Engineer: The target is a transcription elongation factor from the TACK group.

Target sequence: MGGRRRRRKVVKRVVRRTPKVFKCPRCDNISVTVIEDEENPEQVVVLCSVCGLKAKFNKVKKYENVHYYNKFVDCYYMGEVSEAGEASEGGEVPE

Starting minibinder: SLAAEKARLIRESERLLRRVERKARIVGDEEVNLYVRNFRKMIEGAKRFVDKLSVRLLKVILENIEIVEEMANVKLAEIAAHHHHG

Co-folded model of the target and the binder:
Amino acid sequence: MGGRRRRRKVVKRVVRRTPKVFKCPRCDNISVTVIEDEENPEQVVVLCSVCGLKAKFNKVKKYENVHYYNKFVDCYYMGEVSEAGEASEGGEVPE
Amino acid sequence: SLAAEKARLIRESERLLRRVERKARIVGDEEVNLYVRNFRKMIEGAKRFVDKLSVRLLKVILENIEIVEEMANVKLAEIAAHHHHG
Repeated sequence: MGGRRRRRKVVKRVVRRTPKVFKCPRCDNISVTVIEDEENPEQVVVLCSVCGLKAKFNKVKKYENVHYYNKFVDCYYMGEVSEAGEASEGGEVPE
Repeated sequence: SLAAEKARLIRESERLLRRVERKARIVGDEEVNLYVRNFRKMIEGAKRFVDKLSVRLLKVILENIEIVEEMANVKLAEIAAHHHHG
């Protein structure tokens, strides 16, 4: 392999997987997860499972988890978040 | 049922995290210890919110704990190799 062994074999030798979790802007724990909403697959839920801080966003093509996380942080500082367990039906994100 | 599946996922995550916590004590690695502490907090939070969390979220939590175990297993293998050679 002259130069690029990785390219020849795309081995899942483990691109050193790390948990996909982010720091919560409220409680500072690394506990924020971005997931697809089960009830509305066109939406994404961003939730801290330690303190319950939560927001929902419409999916945007080509957005990665970090983009939704950044929106979540912005919403937190604008006071536009909710708590786990509050009835936030699909699509109702504070404006 | 949906409640039964959520309860099963939490039990499975708890069992796995306990196993990873034991490995973390042996390994003594700072990064592994950080993740273990964070996921312990996440599981306790999930128990508190279980009725309000989705099955998809609980599966993601479990998957992330599996990843932490992979990290710990690598470190354990390194320790075992050094122990054999002194």

Analyst: Every structure here, and every gain, loss or tie in binding, is computed rather than measured.

Engineer: Does A46S give this binder better affinity for the target?

Analyst: Yes, far better predicted affinity, and it becomes the current lead. Alanine and serine at this helix 2 position both only graze the target's S49, so the contacts don't explain the gain.

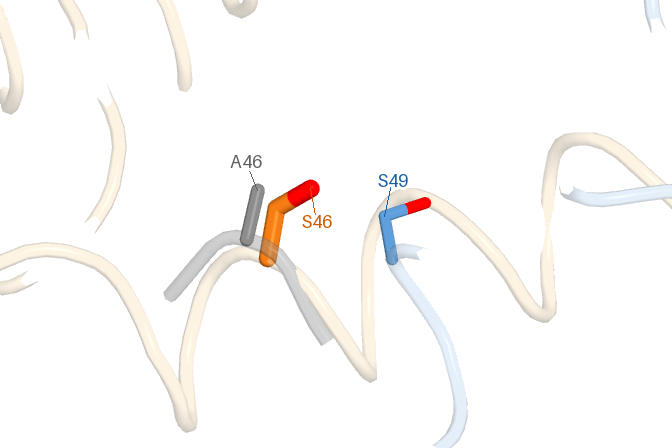
A46S beside the target's S49, with the old side chain gray, the new one orange and the target blue. These views use one predicted model apiece and draw its polar contacts as dashes; some don't hold up in repeat predictions, and the text doesn't count them.

Engineer: In which direction does E70L shift affinity from that lead?

Analyst: Downward; predicted affinity drops. E70, on the binder's helix 3, forms a salt bridge with the target's R17. Leucine is uncharged and hardly reaches that arginine, so the lost charge pairing is the likely cost.

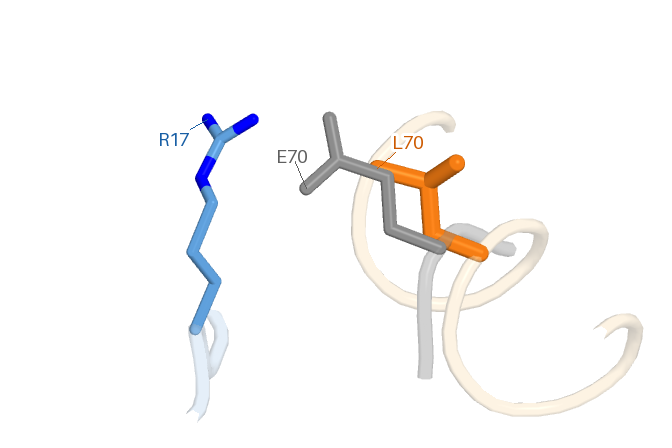
E70L with the target's R17.

Engineer: What is the net effect of I67W?

Analyst: A large net loss in predicted binding. I67 on helix 3 rests against the target's R17, T18 and P19, while the tryptophan variant has no reliable bound structure. The double ring may fit this loop poorly.

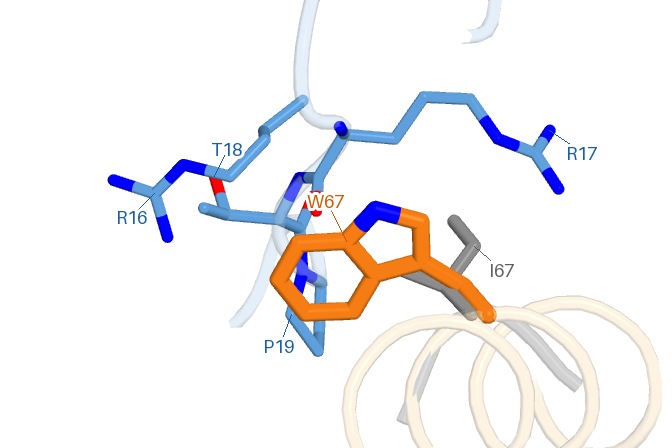
I67W laid onto the earlier design's pose, with the target's R16, R17, T18 and P19.

Engineer: Would you expect Y35F/L57Y to loosen the binder's hold?

Analyst: Yes, the modelled hold loosens. On helix 2, either ring at position 35 lies against the target's P19. On helix 3, tyrosine at 57 keeps leucine's contacts with the target's T33, I35 and L47, reaches S49 and hydrogen-bonds to the L47 backbone. Added contacts don't account for a decline, and neither substitution can be blamed individually.

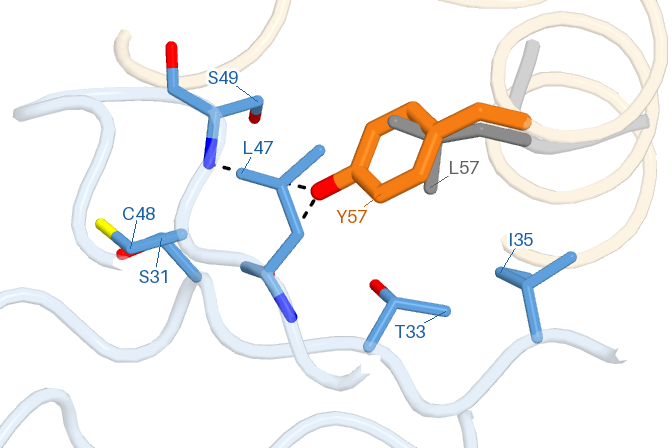
L57Y among the target's S31, T33, I35, L47, C48 and S49.

Engineer: Does M42Y/N64W bind more tightly than the current lead?

Analyst: No, predicted binding is far weaker. The binder's M42 sits against the target's V21 and S31, and its N64 meets the target's P19 and hydrogen-bonds to the K20 backbone. The variant can't be placed with confidence. Either larger aromatic side chain could crowd this patch.

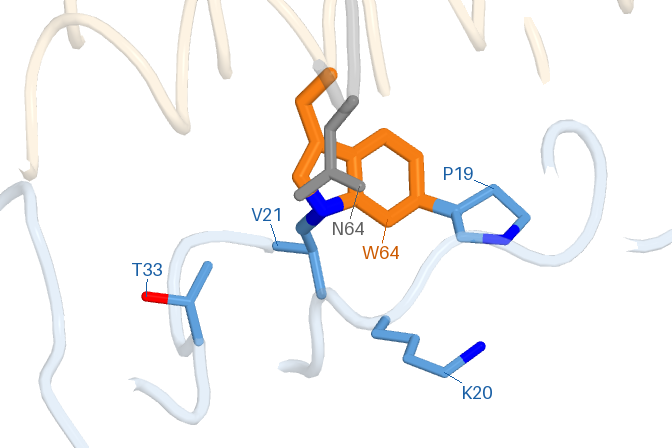
N64W with the target's P19, K20, V21 and T33.

Engineer: I only have budget for variants that improve binding. Does F39I/F49Q qualify?

Analyst: It doesn't; computed binding falls sharply. On helix 2, F39 covers the target's P19 and V21, and F49 lies against its C51 and G52. With both rings gone, no dependable binding arrangement emerges. Lost nonpolar surface is a plausible cause, though each substitution's share is unknown.

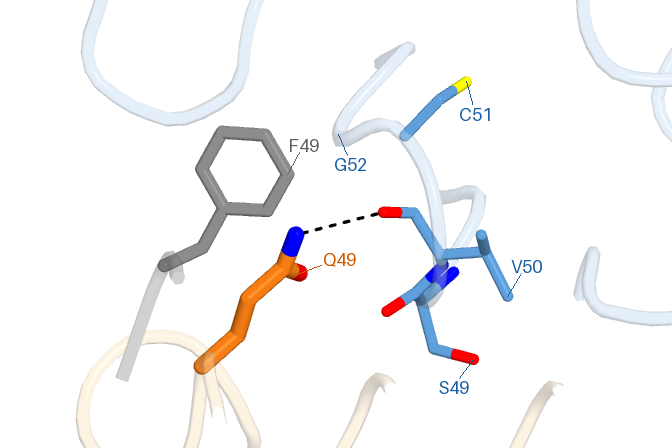
F49Q near the target's S49, V50, C51 and G52.

Engineer: Does R48Y give better affinity than the current lead has?

Analyst: No, much poorer predicted affinity. R48 on helix 2 donates a hydrogen bond to the backbone of the target's V50, and with tyrosine the binder's placement becomes uncertain. A rigid ring probably can't reproduce arginine's long, flexible reach.

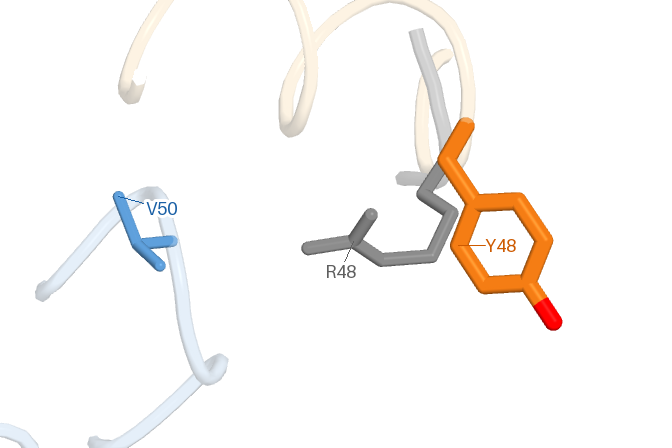
R48Y laid onto the earlier design's pose, with the target's V50.

Engineer: Predict which way S54K/I67Y moves affinity.

Analyst: Downward; expected affinity drops steeply. The binder's loop residue S54 touches the target's E38, and its I67 lines the target's R17 to P19. Lysine near a glutamate might look attractive, but the variant yields no trustworthy complex. A ring at 67 echoes I67W, although this trial can't separate the two substitutions.

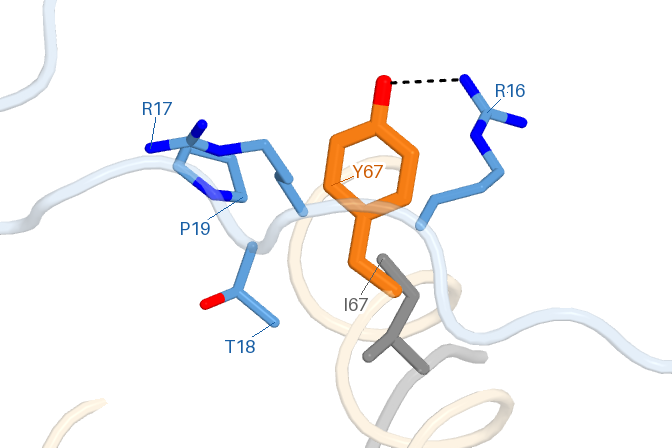
I67Y alongside the target's R16, R17, T18 and P19.

Engineer: What is the net effect of G45T/F49V?

Analyst: A large net loss in modelled binding. Glycine and threonine at 45 on helix 2 both just brush the target's S49 and V50. Valine at 49 gives up phenylalanine's contacts with the target's C51 and G52, perhaps because it is too short. The binder's R48, K52 and L57 also lose the target's V50, G85 and T33, respectively. New contacts from its N38 and M71 to the target's I30 backbone and P19 apparently don't compensate.

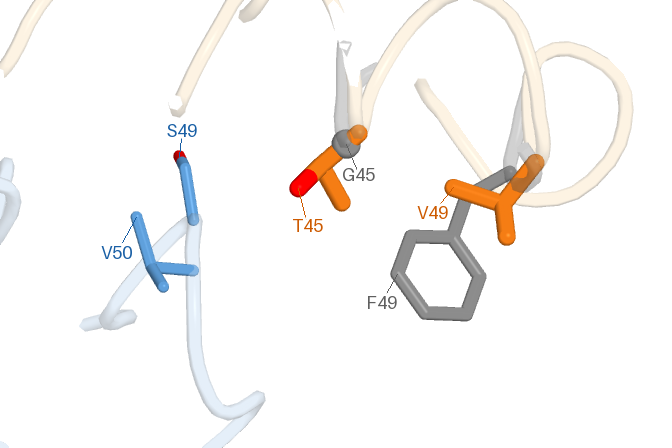
G45T/F49V with the target's S49 and V50, the old binder laid onto the new pose.

Engineer: Would you expect Y35V to loosen the hold?

Analyst: Yes, the predicted hold loosens greatly. The binder's Y35 leans on the target's P19, whereas valine makes no lasting contact, though the binder's R56 picks up the target's I35. Aromatic rings stack well against proline, and valine probably lacks the reach to replace one.

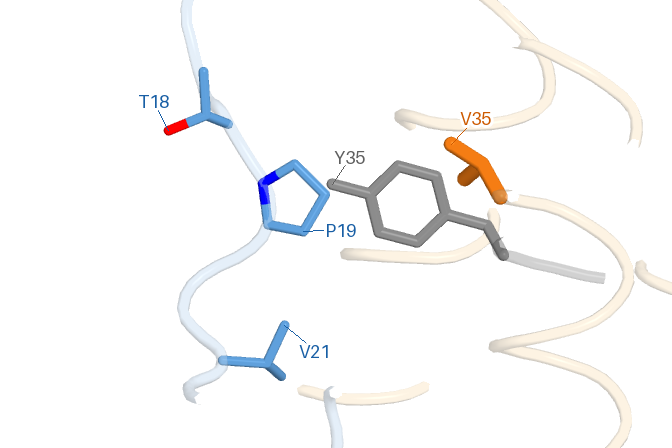
Y35V with the target's T18, P19 and V21.

Engineer: Does S46V/V55I bind more tightly?

Analyst: No, computed binding is essentially unchanged, so the lead still carries only A46S. Valine at 46 skims the target's S49 as serine does. On helix 3, position 55 goes from faint contact with the target's E38 to a backbone hydrogen bond. The binder's N38 also bonds to the target's I30 backbone, and its M71 meets the target's P19, without evident benefit.

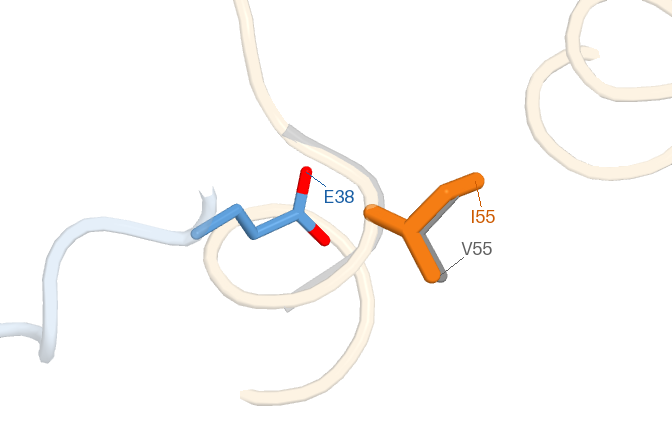
V55I with the target's E38, the old binder laid onto the new pose.

Engineer: Does S46F qualify as an improvement worth paying for?

Analyst: It doesn't; predicted binding goes far down. Serine's light touch on the target's S49 disappears, and phenylalanine finds no stable partner. The binder gains contacts through Y35 and N38, but its M42 loses the target's V21, its K52 loses G85, and its R56 loses a backbone bond to E38. This suggests a bulky ring shifts how the binder sits.

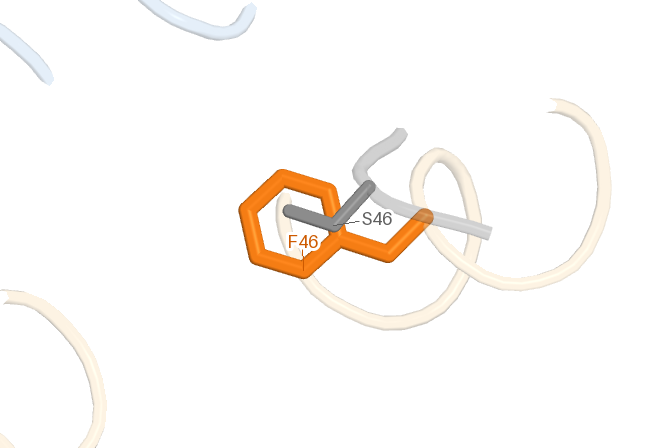
S46F, the old binder laid onto the new pose, with no target residue close enough to draw.

Engineer: Does K41M improve affinity?

Analyst: No, expected affinity is much poorer. K41 on helix 2 hydrogen-bonds to the target's N29, and the methionine variant has no convincing docked position. Methionine is similarly long but lacks the amino group, which points to that polar tip being important.

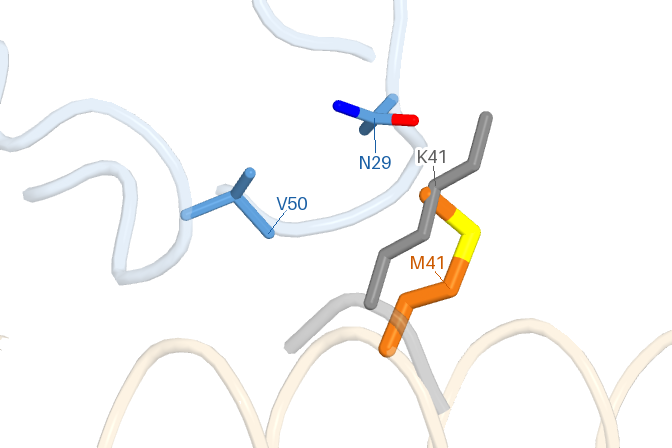
K41M with the target's N29 and V50.

Engineer: Which way does M71E shift affinity?

Analyst: Downward, according to the prediction. M71 on helix 3 only grazes the target's R17 and P19. Glutamate brushes the target's R16 without forming a salt bridge, while the binder's V68 gains contact with that P19. Such marginal changes leave the drop largely unexplained.

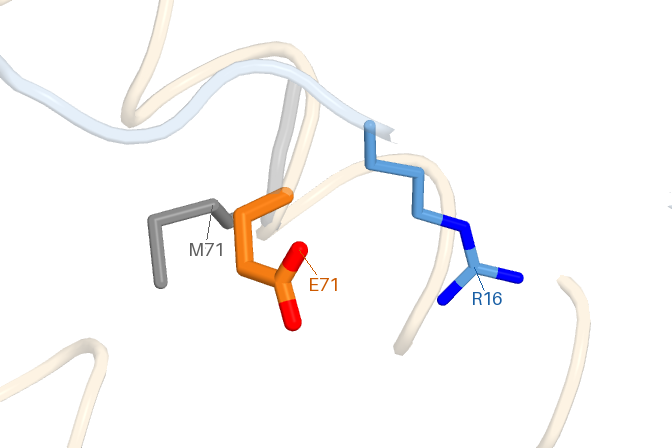
M71E with the target's R16, the old binder laid onto the new pose.

Engineer: What is the net effect when the current lead takes F49N/I67S?

Analyst: A large net loss in computed binding. The binder's F49 contacts the target's C51 and G52, and its I67 the target's R17 to P19. With smaller polar residues at both, the bound structure is unreliable, plausibly because two separate patches lose nonpolar contact at once.

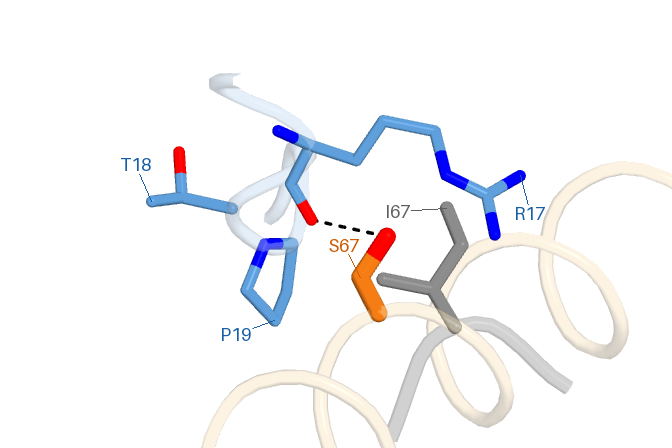
I67S beside the target's R17, T18 and P19.

Engineer: Would you expect N38I/K52Y to loosen the hold?

Analyst: No, it tightens the predicted hold, and both substitutions join A46S in the current lead. These helix 2 positions keep their partners: 38 lies against the target's I30, and 52 against its A84 and G85. Isoleucine may suit the nonpolar I30 better, and tyrosine offers the two small residues a broad face. Either or both could supply the gain.

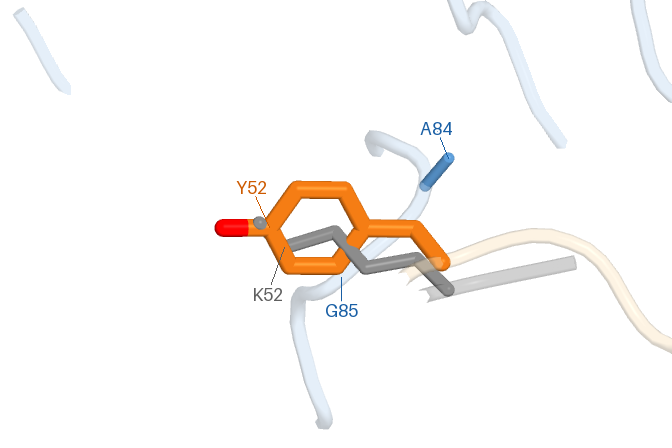
K52Y with the target's A84 and G85.

Engineer: Does L57K/I67V bind more tightly than that lead?

Analyst: No, modelled binding is far weaker, with no well-defined complex. The binder's L57 nestles among the target's strand residues T33, I35 and L47, a largely nonpolar patch where lysine's charge may be costly. Valine at 67 also offers less surface to the target's R17 to P19. The two effects can't be separated.

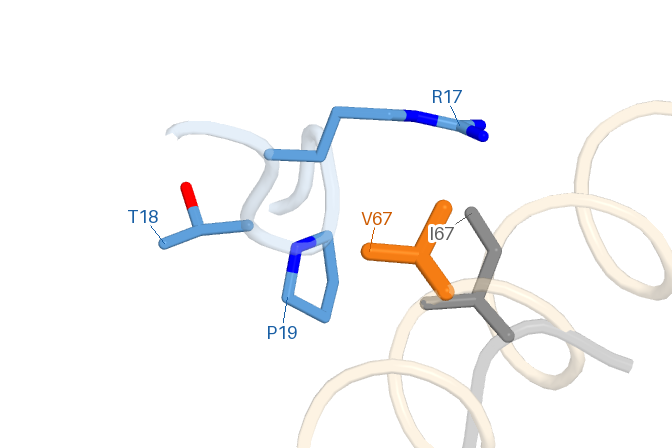
I67V with the target's R17, T18 and P19.

Engineer: With my budget limited to improvements, does F49M qualify?

Analyst: It qualifies; predicted binding goes up, and F49M enters the current lead. Phenylalanine contacts the target's C51 and G52, while methionine lies along its S49, V50 and G52. The binder's M42 also reaches the target's S49, though its R56 loses a backbone hydrogen bond to the target's E38. A long, flexible nonpolar chain may follow this surface better than a ring.

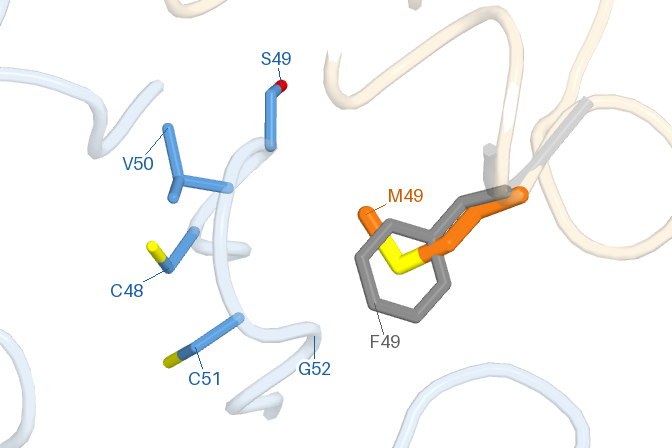
F49M with the target's C48, S49, V50, C51 and G52.

Engineer: Does E70D give better affinity than the current lead has?

Analyst: No, predicted affinity is about equal, so the binder keeps E70. Both acids form a salt bridge with the target's R17. Together with E70L, this suggests that charge matters more here than length.

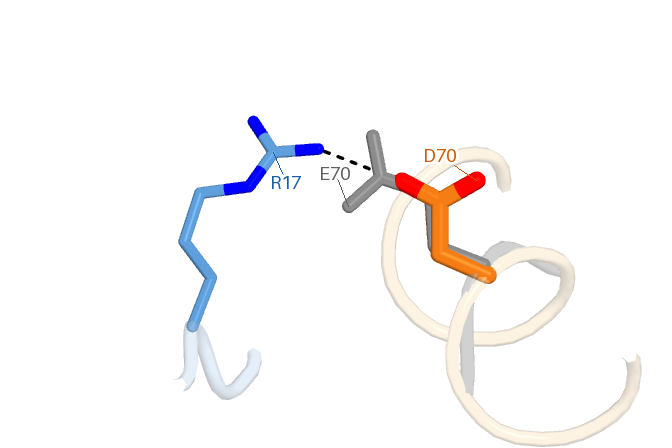
E70D with the target's R17.

Engineer: Which design ranks best overall?

Analyst: The N38I/A46S/F49M/K52Y variant. Its predicted binding is far better than the starting design's, and its interface is modelled with confidence.

Final sequence: SLAAEKARLIRESERLLRRVERKARIVGDEEVNLYVRIFRKMIEGSKRMVDYLSVRLLKVILENIEIVEEMANVKLAEIAAHHHHG

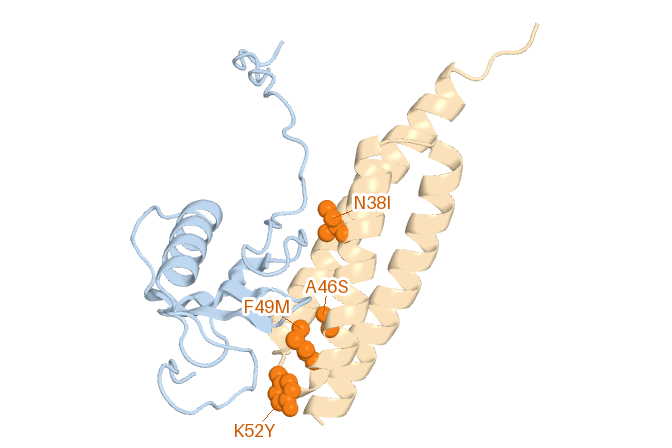
The whole final complex, with the target pale blue, the binder pale orange and side chains that differ from the start as orange spheres.

Engineer: What does this target want from a binder?

Analyst: The predictions favor well-fitted nonpolar side chains on helices 2 and 3. Around the target's P19 and V21, that means aromatics at binder positions 35 and 39, methionine at 42 and isoleucine at 67. Leucine at 57 suits the target's strands, and methionine at 49 its stretch from S49 to G52. Isoleucine at 38 and tyrosine at 52 are favored as a pair, and the evidence for 39, 42 and 57 likewise comes only from paired substitutions.

They also favor keeping the binder's polar links: K41 to the target's N29, R48 to its V50 backbone, and an acid at 70 for its R17. Binder position 46 does far better with serine than alanine, and tolerates valine alongside V55I.

The predictions argue against bulky rings at 46 or 67, valine at 35 and glutamate at 71. Variants with a short or polar residue at 49, or lysine at 57, also fare badly, though always with another substitution present.